Minibinder mutations against a Sanguibacter YbaB/EbfC family protein

The target was a YbaB/EbfC DNA-binding family protein from Sanguibacter.

Target sequence: MTTGSEAYLAAQQQIASWVEQAQRQEAAAYAVQSRIEALTVDRWSPHRELRVVVDHAGMLADVEITERALGLGPHALSRVLMDTLRGARATLREAAIAAAVEVEGRDSPLARSLSQEYRTTLGADGPAPDAPEDHPTL

Starting binder sequence: SGIEREIRRAQNLDLLSRLFPLEARLKRNVKYYKANGDPKYYYKESKKRLKEVQEMIAETEAKL

The predicted pose of the binder on its target:
Amino acid sequence: MTTGSEAYLAAQQQIASWVEQAQRQEAAAYAVQSRIEALTVDRWSPHRELRVVVDHAGMLADVEITERALGLGPHALSRVLMDTLRGARATLREAAIAAAVEVEGRDSPLARSLSQEYRTTLGADGPAPDAPEDHPTL
Amino acid sequence: SGIEREIRRAQNLDLLSRLFPLEARLKRNVKYYKANGDPKYYYKESKKRLKEVQEMIAETEAKL
């Protein structure tokens, strides 16, 4: 009785600990995904020539071109647009990282993984551990 | 004793009743993290835990 009860109680406690860990990781992953899927980024070019809106997947959802933008030549306009879009996508990734930190805390493994993918995709600073190469919002 | 054997069998059946749902959850988690470009921690942790749970299931079943 005593020895068997001790082993049984220890096994129960181990299983309960594993259940809690699995539930917490699952809830965190779904909470982060839900927050990311709600993200939209609205960004103006530095001199307000144009504005882009990107959705949670980084897709261009809207572009507003002003009279100021029409004063640029075609090459300058294209460069400003692509630079603004690149900036919007960087802001989107920063928001996704912030969402992971809000859910998992400052030392979030998910936030670190998102930071590494941002660096490899957008060329930002930082080390390059084994981060996934796929866009996390897809 | 026969009573002791019945108690141990009931305990092992209870452990299996907790382990099987956990195994199912971990299998779903591994599948989800693999498909969704998961951070290194969640996929690897879930795979490791799934293996540990499956080993405990086999050990517990052998005691029935």

Every structure and binding outcome here came from computation, not experiment.

The Gln11Leu/Tyr33Thr/Val53Glu mutant was predicted to bind far worse than the starting design, which remained the template, meaning the best design so far. The original residues had touched target Tyr8 (Gln11), Gln25 and Ala29 (Tyr33), and Trp18 (Val53). The mutant could not be placed reliably. A carboxylate against the tryptophan may have been costly, but any of the mutations could have contributed.

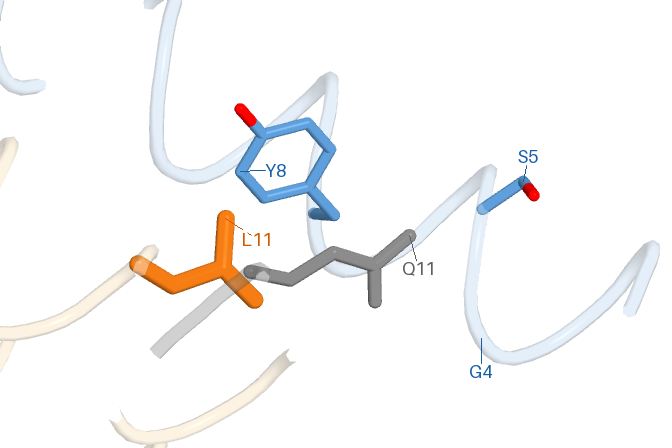
Gln11Leu overlaid on the template's pose near target Gly4, Ser5 and Tyr8, with the old side chain gray, the new one orange and target residues blue. Each close-up shows one of several predicted models, with close polar atoms joined by dashes; the text follows the consensus of the predictions, so the two can differ.

With Gly2Ser/Arg18Gln in place, the target was engaged about as well as by the template in the model. Binder position 2 made no lasting contact either way. Gln18 rested against target Ile15, which the arginine had only grazed, but this brought no evident benefit and neither mutation was kept.

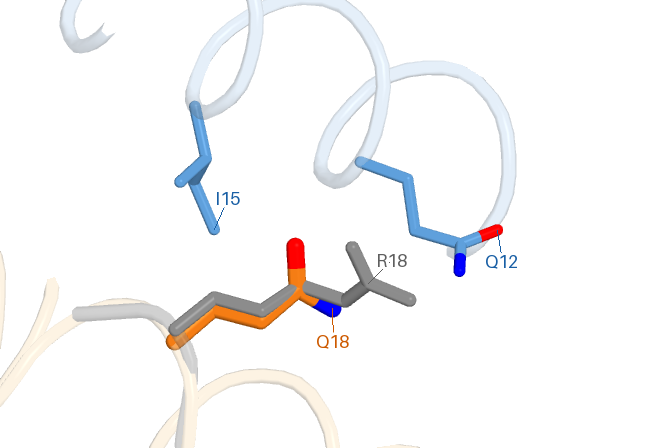
Arg18Gln beside target Gln12 and Ile15.

Arg25Met/Glu45Lys left predicted affinity about level. Met25 gave up the salt bridge to target Glu26 but added Val19 to its contacts with Ala22 and Gln23, while Lys45 settled against target Gln25. New packing may have offset the lost charge pair. The template stayed.

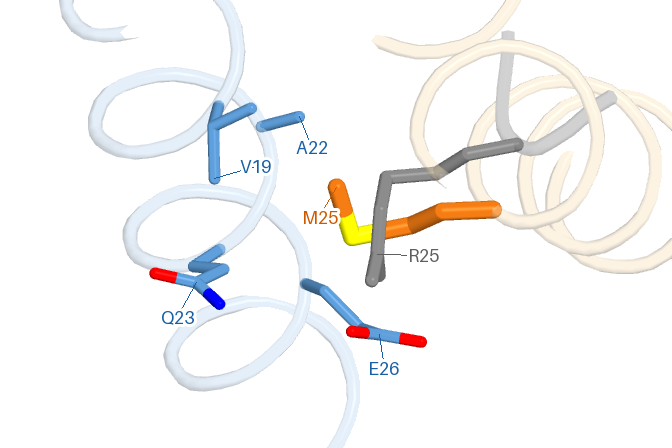
Arg25Met among target Val19, Ala22, Gln23 and Glu26.

The Asp38Ile/Pro39Gln mutant was predicted to bind better and became the template. In the loop between the binder's helices, Ile38 reached target Ile36, where the aspartate had lacked a steady partner. Gln39 exchanged proline's packing against target Leu110 and Ser113 for hydrogen bonds to Gln33 and the Ala29 backbone, and binder Tyr41 took over the vacated contacts. Either added hydrophobic contact or hydrogen bonding could explain the gain.

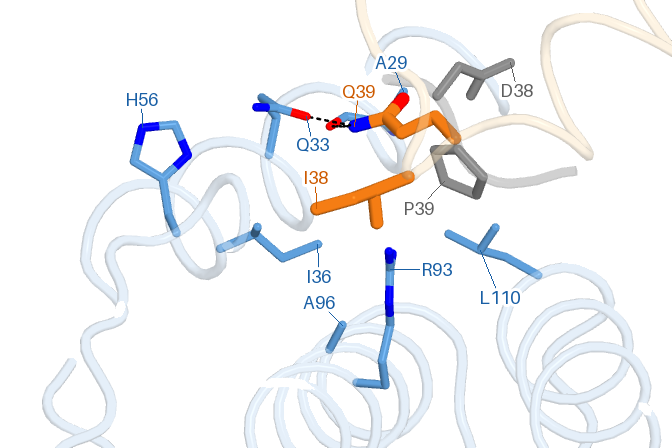
Asp38Ile/Pro39Gln near target Ala29, Gln33, Ile36 and Leu110, with the old binder overlaid on the new pose.

With Leu19Val/Arg25His/Leu26Gly in place, modelled binding was far worse, no dependable pose emerged, and the mutant was dropped. In the template's first helix, Leu19 had covered target Ile15 and Arg25 had paired with target Glu26. Shorter side chains may have fallen short of these partners, and glycine may have destabilized the helix.

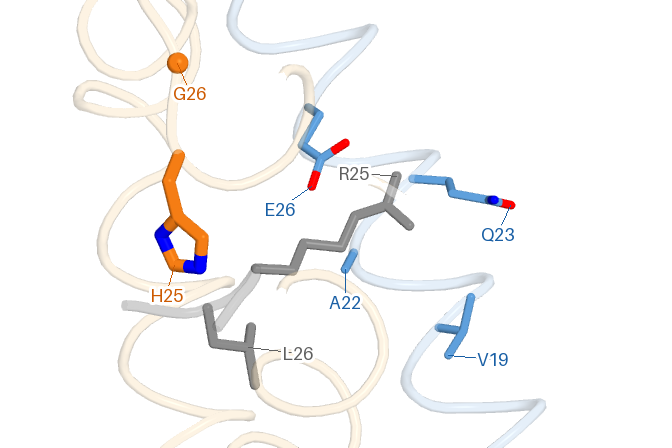
Arg25His/Leu26Gly overlaid on the template's pose near target Val19, Ala22, Gln23 and Glu26.

Leu15Val/Tyr41Phe roughly maintained computed affinity and was not carried forward. The smaller Val15 held on to target Tyr8 and Ala11 but lost Gln12 and Ile15. In the binder's second helix, Phe41 retained target Pro109 and Leu110 but lost Ser113. The missing contacts appeared dispensable.

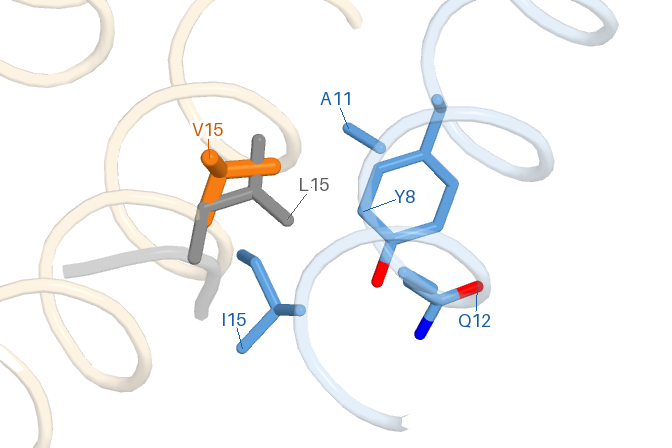
Leu15Val against target Tyr8, Ala11, Gln12 and Ile15.

The Glu52Asp/Met56Phe mutant was expected to bind about as well as the template, which was retained. Asp52 still lay against target Trp18, and Phe56 met target Ala11, Ile15 and Trp18 just as methionine had. Each mutation preserved the acidic or hydrophobic character of its position, which may explain the tolerance.

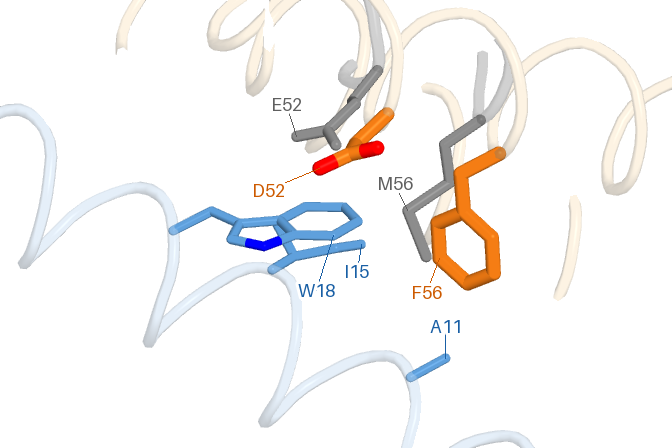
Glu52Asp/Met56Phe beside target Ala11, Ile15 and Trp18.

With Leu15Trp/Val53Tyr in place, predicted engagement was far worse than for the template, and the pair was discarded. Leu15 had fitted among target Tyr8, Ala11, Gln12 and Ile15, and Val53 against target Trp18. Large aromatic rings may have crowded these sites, although the mutant gave no trustworthy pose in which to check this.

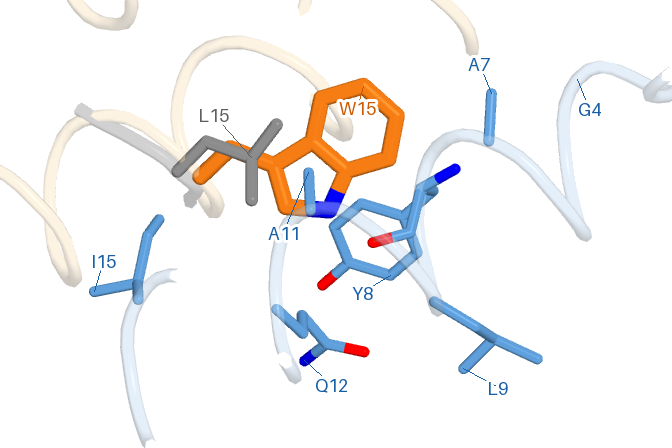
Leu15Trp overlaid on the template's pose near target Tyr8, Ala11, Gln12 and Ile15.

Gln39Phe improved predicted affinity and entered the template. This loop position lost its hydrogen bonds, and the ring instead lay against target Ala29, Gln33 and Leu110. Nearby, binder Ile38 shifted from target Ile36 to Leu114, and binder Glu45 gained a hydrogen bond to target Gln25. Because the mutation came alone, the gain could be assigned to it, probably because this largely nonpolar patch suited a ring better than an amide.

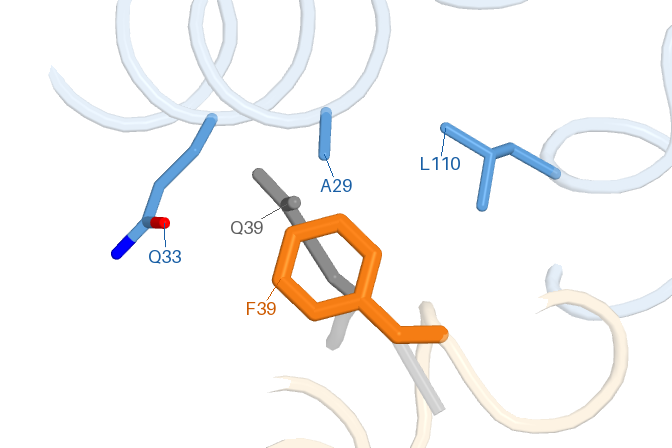
Gln39Phe among target Ala29, Gln33 and Leu110.

The Tyr33Phe/Met56Phe mutant was modelled as binding about equally well and was not adopted. Without its hydroxyl, binder residue 33 lost a hydrogen bond to the backbone of target Glu26 and leaned on Gln25 and Ala29, apparently an even trade. Phe56 kept the methionine's partners.

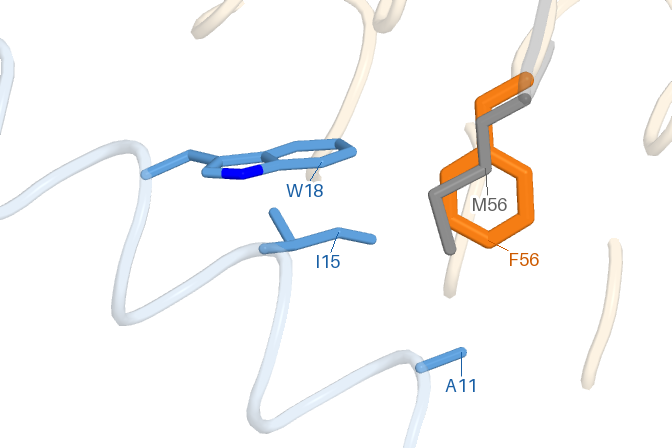
Met56Phe near target Ala11, Ile15 and Trp18.

With Met56Phe alone, the target was engaged about as well in the prediction, so the template kept methionine. The ring again covered target Ala11, Ile15 and Trp18, while binder Glu52 slipped off that tryptophan. This suggested that Tyr33Phe had also been close to neutral in the preceding pair.

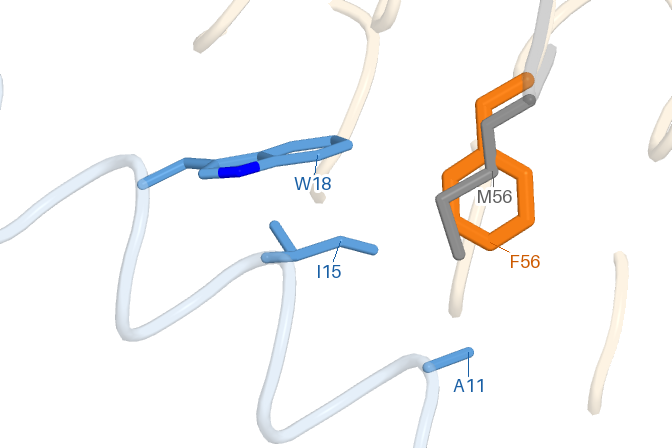
Met56Phe with target Ala11, Ile15 and Trp18.

Leu26Phe/Tyr32Glu/Tyr33Phe raised computed affinity, and all three first-helix mutations were carried forward. Leu26 had only brushed target Ala22, whereas Phe26 packed against both Ala22 and Trp18. Glu32 lost the tyrosine's hydrogen bond to target Gln33 and found no stable replacement, and Phe33 again rested on target Gln25 and Ala29. Fuller packing by Phe26 was a plausible cause, but it was never tested alone.

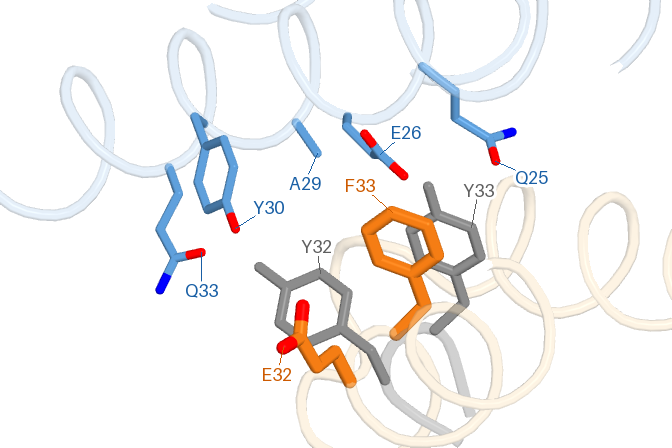
Tyr32Glu/Tyr33Phe near target Gln25, Glu26, Ala29, Tyr30 and Gln33.

The Gln11Glu/Ile38Phe/Tyr42Phe mutant was predicted to bind worse and was set aside. Glu11 stayed on target Tyr8, and Phe38 kept target Leu114 while swapping Ile36 for Tyr118. Phe42 preserved most of the tyrosine's packing but lost its contact and hydrogen bond with target Glu104. The missing hydroxyl may have mattered, though the other mutations could not be excluded.

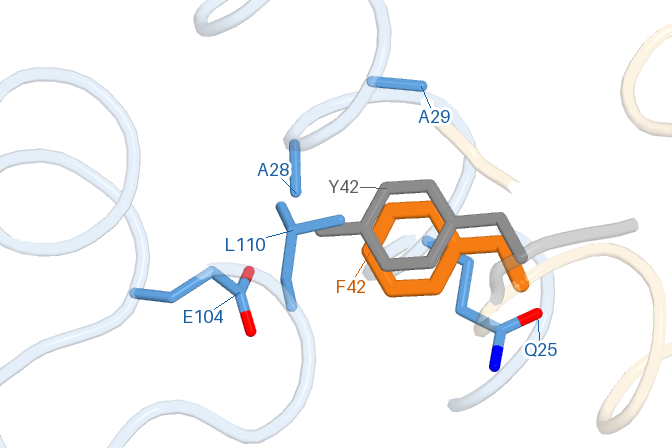
Tyr42Phe among target Gln25, Ala28, Ala29, Glu104 and Leu110.

With Tyr42Gln in place, modelled engagement was worse, and the template kept its tyrosine. From the second helix, Tyr42 had spanned target Gln25, Ala28, Ala29 and Leu110 and hydrogen-bonded to Glu104. Glutamine reached only Gln25, and the binder loop also lost contact with target Val32 and Ile36. The ring seemed both to fill this site and to support the loop.

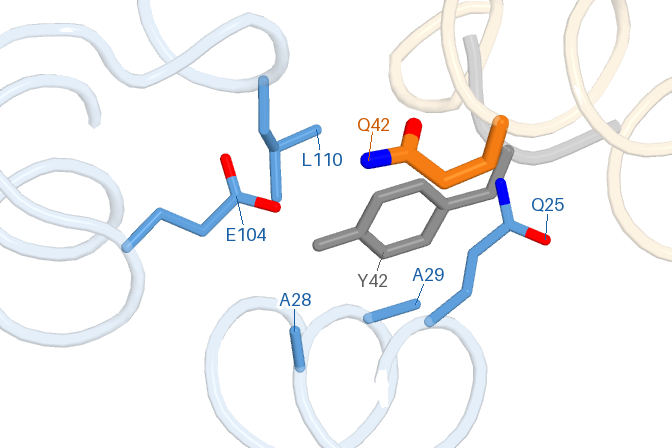
Tyr42Gln among target Gln25, Ala28, Ala29, Glu104 and Leu110.

Leu22Ile/Ile38Thr improved predicted affinity and became the template. Ile22 touched target Trp18 and Val19 as leucine had, while Thr38 kept target Leu114 and lost Ile36. These contacts did not explain the gain. It may have been indirect, since hydrogen bonds appeared from binder Asn36 to target Gln33 and from binder Glu52 to target Trp18.

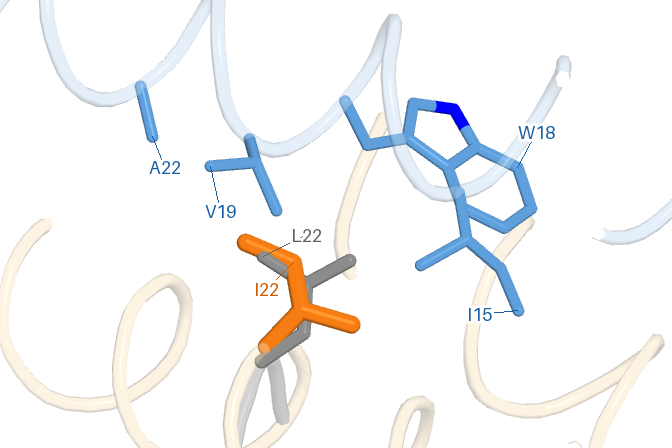
Leu22Ile beside target Ile15, Trp18, Val19 and Ala22.

The Leu15Ile/Tyr42Asp mutant was predicted to bind far worse and was not kept. Ile15 retained the contacts with target Tyr8 and Ala11, but Asp42 touched only target Gln25. Losing the ring and placing a negative charge near target Glu104 was the likelier cause, although Leu15Ile was not separated from it.

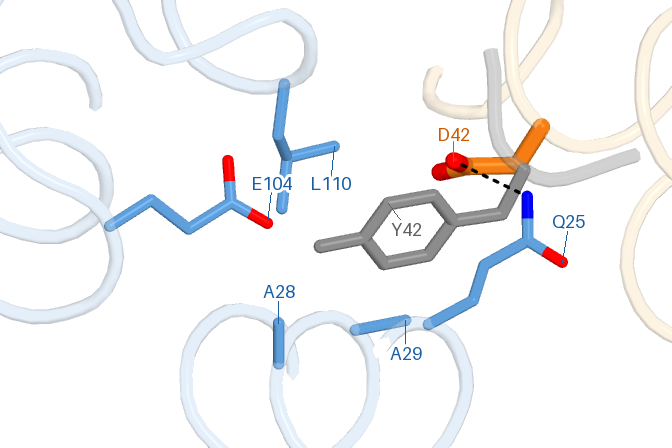
Tyr42Asp among target Gln25, Ala28, Ala29, Glu104 and Leu110.

The best design overall carried Leu22Ile/Leu26Phe/Tyr32Glu/Tyr33Phe/Asp38Thr/Pro39Phe. It was predicted to bind far better than the start, with a confidently modelled interface.

Final binder sequence: SGIEREIRRAQNLDLLSRLFPIEARFKRNVKEFKANGTFKYYYKESKKRLKEVQEMIAETEAKL

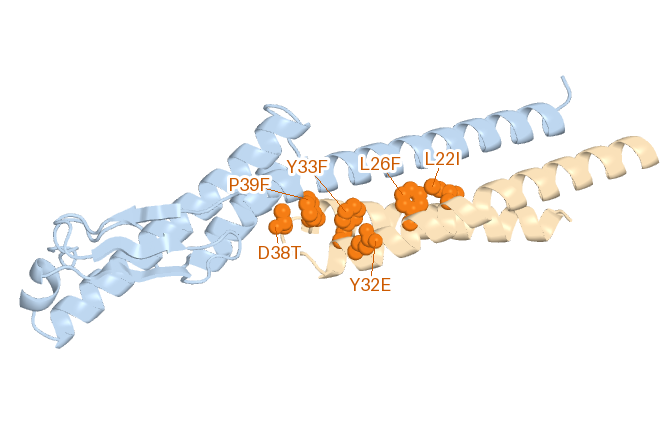
The whole final complex, with the target pale blue, the binder pale orange and side chains that differ from the start as orange spheres.

The predictions favored a hydrophobic binder face along the target helix from Tyr8 to Gln33. Binder Leu15, Leu19, Ile22, Phe26, Val53 and Met56 covered the stretch around target Tyr8, Ile15 and Trp18. The clearest preferences were for phenylalanine at binder position 39, between target Ala29 and Leu110, and tyrosine at binder position 42, with its hydroxyl on target Glu104. Polar links completed the interface, from binder Arg25, Asn36, Lys40 and Glu52 to target Glu26, Gln33, Glu117 and Trp18, respectively.

Predicted binding tolerated Val15, Met25, Phe41, Asp52 and Phe56 in the binder. It fell in every mutant that replaced Tyr42. On the weaker evidence of combined mutations, the predictions also argued against charge or bulk at binder position 53, tryptophan at 15 and glycine at 26.